The binder covered a mostly helical face of a bacterial chemotaxis phosphatase CheX-like domain-containing protein. Methionines lined the middle of this surface, with charged side chains and an aromatic loop around them.

Target sequence: MLETSIFEVFEKMFFLYLEPVKPTGADPCLKASISFTGAGGGTVDLYLSSDLAIRMAQNMLSIEADEVDDNQREDCAREAVNMICGHFLAMTDRNGHYDLTIPRCGPVDGPAPDSTGRLDYGVGDEKWAMTMILSESATHSESGVNEPGPAPGKGRAW

The starting design, an 87-residue minibinder: MSDRERAKEIVRRHKDEIRRDNFVPSVDELLERLDEEEKEELKRGVFRRFSEKRGLEEDPEFAERLDEYTIYDLAFGIFSILRIIER

Predicted starting complex, target first:
């Protein structure tokens, strides 16, 4: 299930324990997205609070919160959707072949949409910290994939 | 040398063989190339890091938990170490 993949990635990469919460109208600061095609199709969207994005970068890179810059926050958000999507697909369809897009990330100016497949979480004292939305294609050949965002030019291979 | 430093050294040695876009298969391939002692050192370092980041001074069930971790757990830990090395 997607929720299992969310918990595993956040616990193992970001060292954060998420708590399921009811959807709210809170305003995220970042949105990251990745799409997949192949044996099936869809999009995974992640909406983050500013505080959670900072904690993710702080924990993954082992740096202080005041050392986190905007590029590092965005990189961690892109890594999160990439790893969650990859883990989810492998767990649900181990033998399926999927092509993932380059993950995208950027600012937002409103709450996450109320849609099917929405999961909301808090962390620590934050009542809401993130929303994840899985949107699956009804037909695999439909052009519903968001245009790829530019990959950030970090200059480092993984 | 601590468990974490041993694991970091192993990851550093193999960094060009670890691929983000193919993470589980590349970790499987890495584990096949390590001898049994290096494999155990890598696992201990990754999972010791998990315990310490959760705020546990010492996990009394560490040995039991080590056998419960999956290839995905290892991949997440290895990529985190790789990011630290590359920062």
């Amino acid at each position: 299930m997607l929720e299992t993949s969310i918990f595993e990635v956040f616990e193992k990469m970001f060292f954060l324990y998420l708590e399921p919460v009811k959807p709210t109208g809170a305003d995220p600061c970042l949105k990251a997205s990745i799409s997949f095609t192949g044996a099936g199709g869809g999009t995974v969207d992640l909406y983050l609070s500013s505080d959670l994005a900072i904690r993710m970068a702080q924990n993954m890179l082992s740096i202080e919160a005041d050392e986190v810059d905007d590029n590092q926050r965005e990189d961690c958000a892109r890594e999160a959707v990439n790893m969650i999507c990859g883990h989810f697909l492998a767990m649900t369809d181990r033998n399926g072949h999927y092509d993932l897009t380059i993950p995208r990330c950027g600012p937002v100016d409103g709450p996450a949409p109320d849609s099917t497949g929405r999961l909301d979480y808090g962390v620590g004292d934050e009542k809401w910290a993130m929303t994840m939305i899985l949107s699956e294609s009804a037909t695999h050949s439909e052009s519903g994939v968001n245009e790829p965002g530019p990959a950030p030019g970090k200059g480092r291979a993984w | 040398m601590s468990d974490r430093e041993r694991a970091k050294e192993i990851v550093r040695r193999h960094k060009d063989e670890i691929r983000r876009d193919n993470f589980v298969p590349s970790v499987d391939e890495l584990l096949e190339r390590l001898d049994e002692e290096e494999k155990e050192e890598l696992k201990r370092g990754v999972f010791r890091r998990f315990s310490e980041k959760r705020g546990l001074e010492e996990d009394p069930e560490f040995a039991e938990r080590l056998d419960e971790y999956t290839i995905y757990d290892l991949a997440f830990g290895i990529f985190s170490i790789l990011r630290i090395i590359e920062r």

All structures here were computer models of the complex, and every binding outcome was a prediction drawn from them. Each variant was compared with the parent, the best design up to that point.

## F76D+S80T

F76D+S80T was expected to be a weaker binder than the starting design. In binder helix 5, Phe76 had nestled among target Glu8, Val9, Lys12, Met13, Met83 and His87, while Ser80 only grazed the surface. The variant could not be placed reliably. Burying a carboxylate was a plausible cause, though the swaps were not separated.

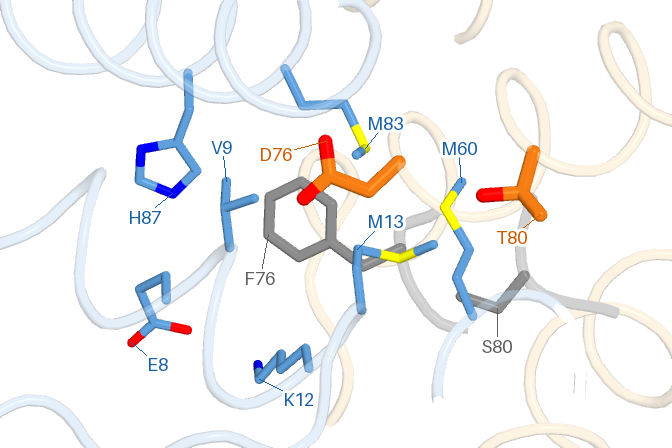
F76D+S80T near target Val9, Lys12, Met13, Met60, Met83 and His87, with old side chains gray, new ones orange and target residues blue. The close-ups each come from a single predicted structure, whose polar contacts are dashed; the text goes by what most predictions agree on, which may be fewer bonds.

## R83L

R83L also gave a weaker predicted binder. Binder Arg83, in helix 5, had lain against target Met60 and formed a salt bridge with Glu79. Leucine could not pair with that acid, which may explain why no dependable binding mode emerged.

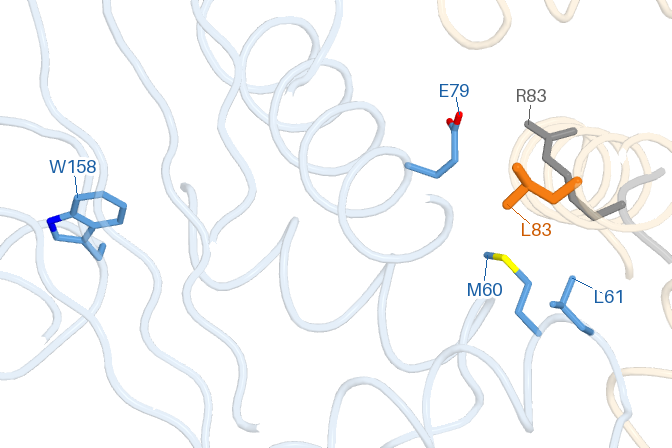
R83L near target Met60, Leu61 and Glu79.

## R54M+Y72F

With R54M+Y72F, the design was expected to be a much stronger binder, and it became the parent. In binder helix 3, Met54 traded arginine's salt bridge to target Glu11 for packing against Phe15 and Tyr17, rings well suited to a flexible nonpolar chain. In helix 5, Phe72 kept tyrosine's contacts with target His87 and Ala90 but not Met91. Either swap could have supplied the gain.

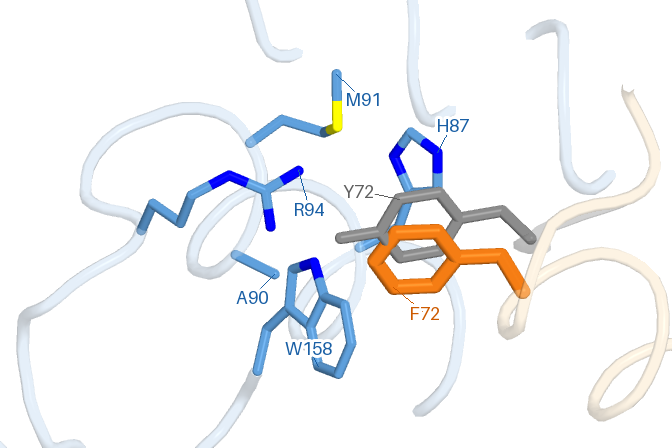
Y72F near target His87, Ala90 and Met91.

## E32S+M54H

A weaker binder was predicted for E32S+M54H. Binder position 32, in helix 2, made no lasting contact either way. His54 still touched target Phe15 and Tyr17 and added a hydrogen bond to the latter, but binder Phe50 lost Phe15 and Ser80 lost Met60. The new bond perhaps failed to repay the poorer packing.

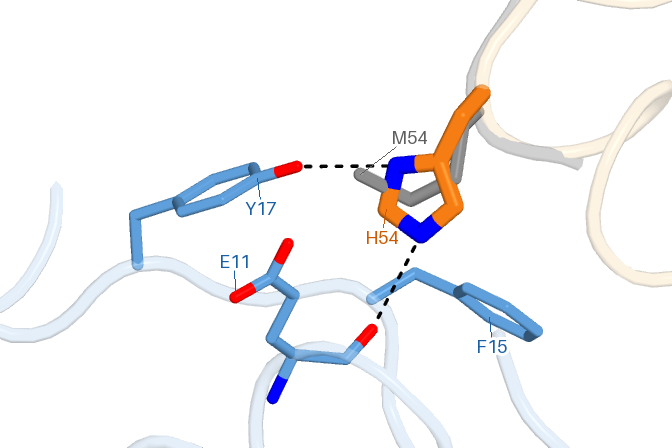
M54H near target Glu11, Phe15 and Tyr17.

## D73S

D73S was expected to bind far more weakly. Binder Asp73, in helix 5, had formed a salt bridge with target Lys12 while sitting close to the like-charged Glu8. Serine left the placement uncertain, suggesting that the attraction had outweighed the repulsion.

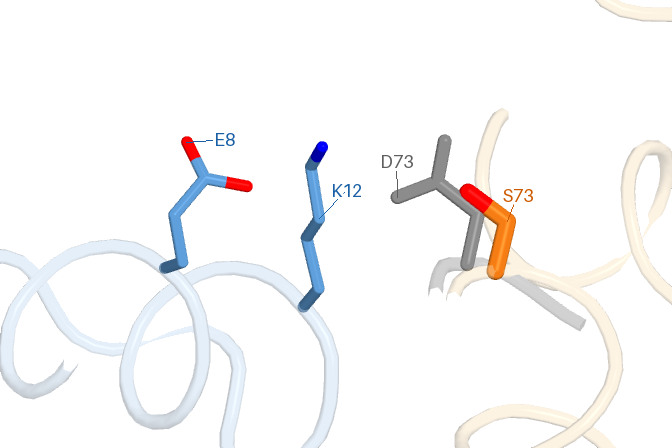
D73S, laid onto the parent's pose, near target Glu8 and Lys12.

## I71V

I71V produced a stronger predicted binder and was carried forward. Neither side chain at this helix 5 position touched the target consistently. Binder Phe79 gained contacts with target Met13, Met60 and Glu79, while a few others lapsed, including binder Phe23 with Gly86. Any benefit was presumably indirect.

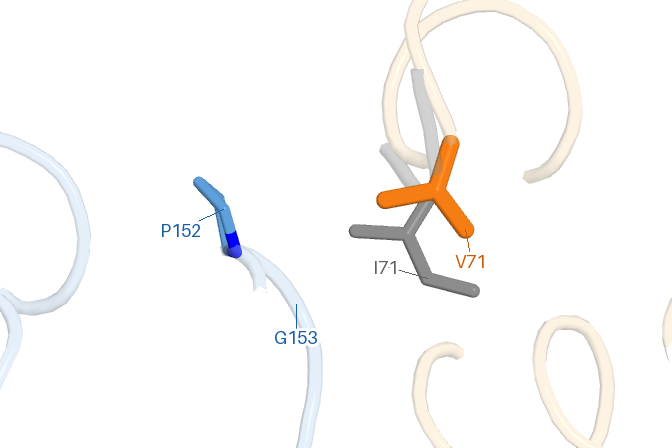
I71V near target Pro152 and Gly153.

## F76L

On its own, F76L was expected to make a much weaker binder. Leucine kept most of the ring's contacts but no longer reached target His87. Binder Phe79 also lost target Met60 and Glu79, and binder Ser80 lost its hydrogen bond to the Met60 backbone. In this parent, the smaller side chain apparently seated helix 5 less well.

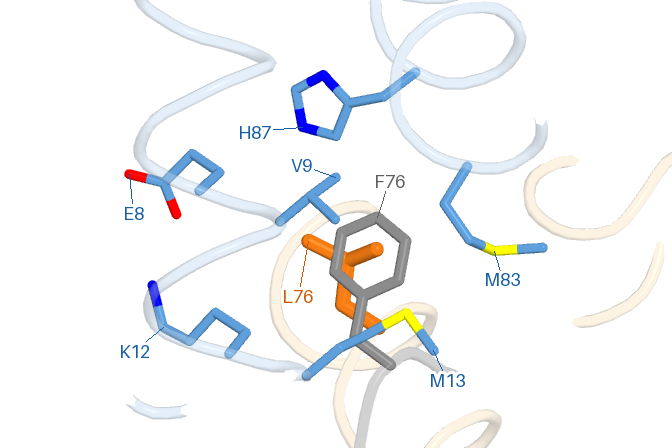
F76L near target Glu8, Val9, Lys12, Met13, Met83 and His87.

## F50R+L66I

Predicted binding fell sharply with F50R+L66I. Binder Phe50, in helix 3, had rested on target Glu11, Lys12 and Phe15. Arginine kept the last two but brought a positive charge close to Lys12, and the binder shifted. Position 66, in helix 4, had no persistent contact before or after.

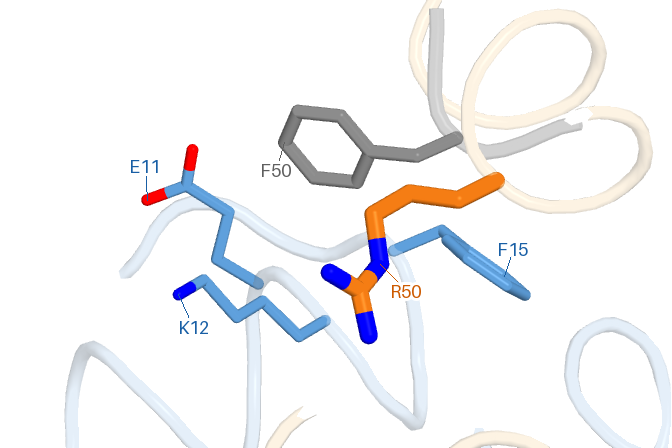
F50R near target Glu11, Lys12 and Phe15.

## D28E+F76L+I84E

D28E+F76L+I84E was likewise expected to be a far weaker binder. In binder helix 2, Glu28 formed a salt bridge with target Arg94 that the shorter aspartate had not made. Leu76, however, missed target Glu8 and His87, and binder Phe72 also lost His87. In helix 5, Glu84 exchanged isoleucine's packing on target Leu61 for a hydrogen bond to Ser62. The new polar contacts seemingly did not offset the lost packing.

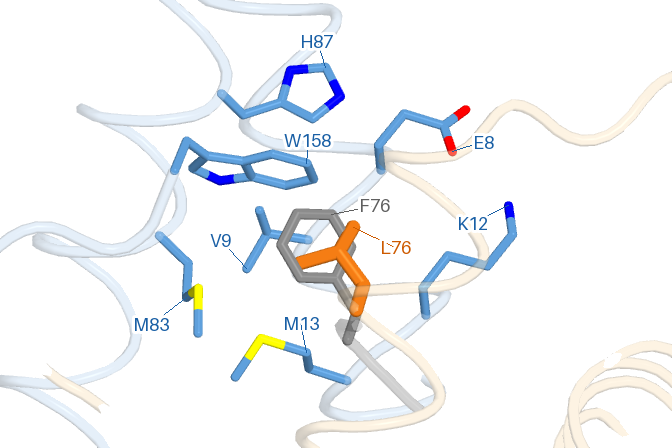
F76L near target Val9, Lys12, Met13, Met83, His87 and Trp158.

## F50R

F50R alone again gave a much weaker predicted binder, so the earlier loss had not required L66I. The arginine once more crowded target Lys12, and binder Arg49 replaced Lys53 in bonding to the target's Asn59 backbone. Charge repulsion was a likely cause.

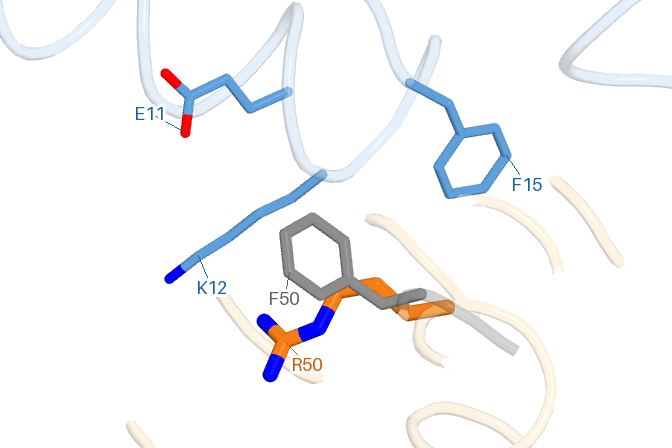
F50R near target Glu11, Lys12 and Phe15.

## D21Y+F50L+M54F

The expectation for D21Y+F50L+M54F was a far weaker binder. Asp21, in a binder loop, had only brushed target Trp158, whereas binder Phe50 and Met54 had both leaned on target Phe15. The variant had no trustworthy pose, so the contacts could not explain the loss.

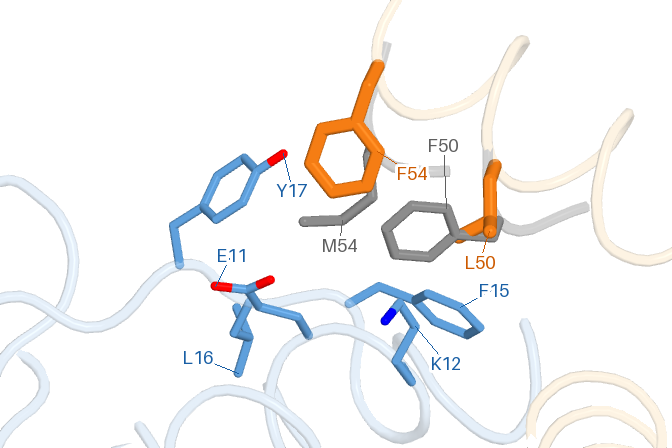
M54F+F50L, laid onto the parent's pose, near target Glu11, Lys12, Phe15 and Tyr17.

## V24I+D28E+F76L

V24I+D28E+F76L was expected to be a stronger binder and became the new parent. In binder helix 2, Ile24 packed against target Ala90, where valine had touched Trp158, and Glu28 again paired with target Arg94. This time Leu76 kept all of phenylalanine's partners, including target His87.

Since F76L had fared badly both alone and with D28E+I84E, its effect apparently depended on context. Ile24 may have helped settle the binder, but it was never tested alone.

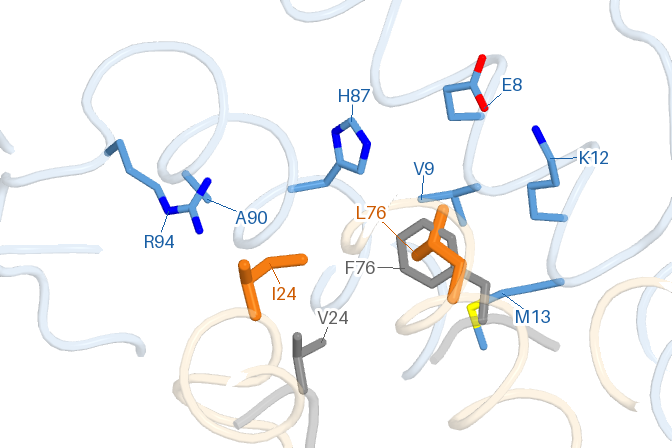
F76L+V24I near target Val9, Lys12, Met13, His87, Ala90 and Arg94.

## K53Q+L76V

K53Q+L76V was predicted to be a much weaker binder. In binder helix 3, Gln53 stayed on target Phe15 but lacked lysine's hydrogen bonds to Ser62 and the Asn59 backbone. Val76 reached only target Lys12 and Met13, probably being too short for the pocket. The binder moved, and its Glu28 parted from target Arg94.

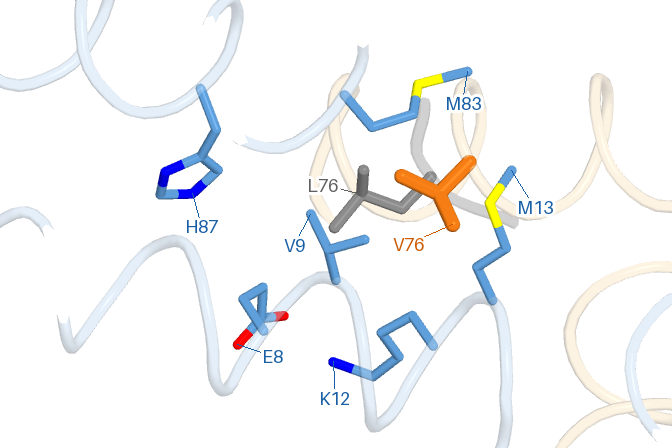
L76V near target Glu8, Val9, Lys12, Met13, Met83 and His87.

## I24S+K53I

Much weaker binding was also expected of I24S+K53I. Binder Ser24 gave up target Ala90, and Ile53 kept target Phe15 but had no side-chain donor to replace lysine's hydrogen bonds. The salt bridge to target Arg94 disappeared too. Either swap could have been responsible.

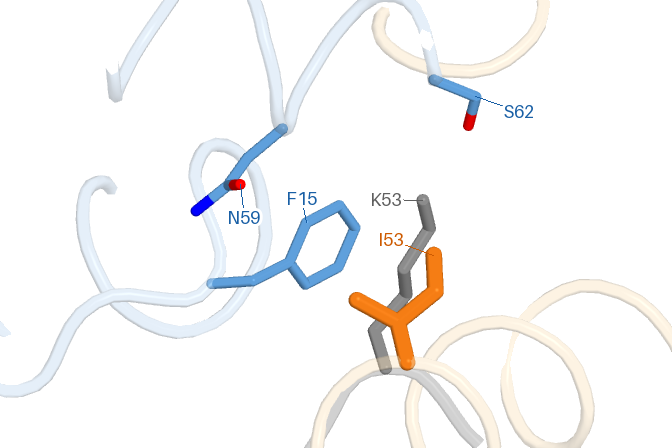
K53I near target Phe15, Asn59 and Ser62.

## F50Q

F50Q was expected to bind about as well as the parent, which was retained. Glutamine touched only target Lys12, giving up Glu11 and Phe15, while binder Ile84 gained contact with target Leu61. Although the parents differed, this tolerance suggested that arginine's charge had mattered more than the missing ring.

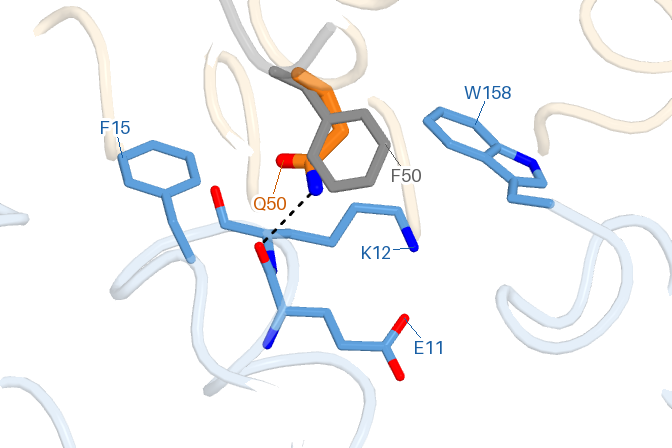
F50Q near target Glu11, Lys12 and Phe15.

## What the target wanted

The best design carried V24I+D28E+R54M+I71V+Y72F+F76L. It had a confidently modelled interface and was expected to be a far stronger binder than the starting design.

Final sequence: MSDRERAKEIVRRHKDEIRRDNFIPSVEELLERLDEEEKEELKRGVFRRFSEKMGLEEDPEFAERLDEYTVFDLALGIFSILRIIER

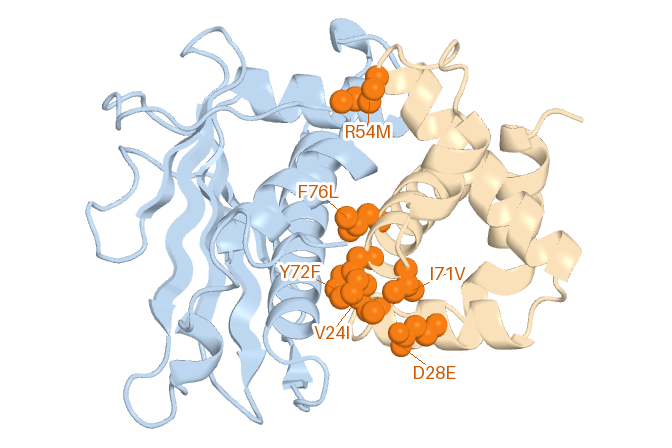
The whole final complex, with the target pale blue, the binder pale orange and side chains that differ from the start as orange spheres.

The predictions favored a nonpolar center, with binder position 76 spanning target Val9, Met13, Met83 and His87. Phenylalanine served there, as did leucine when accompanied by Ile24 and Glu28. Binder Phe23, Ile24 and Phe72 covered the target helix from Met83 to Met91, and binder Met54 lay against the aromatic loop at Phe15 and Tyr17.

Around that center, the models preferred matched polar partners: binder Asp73 for target Lys12, binder Arg83 for the acidic patch at Asp75 and Glu79, and, less certainly, binder Glu28 for Arg94 and binder Lys53 for Asn59 and Ser62.

They disfavored a positive charge at binder position 50 and removal of the charge at 73 or 83. Aspartate or valine at 76 and histidine or phenylalanine at 54 also looked best avoided, although each was tried only alongside other swaps.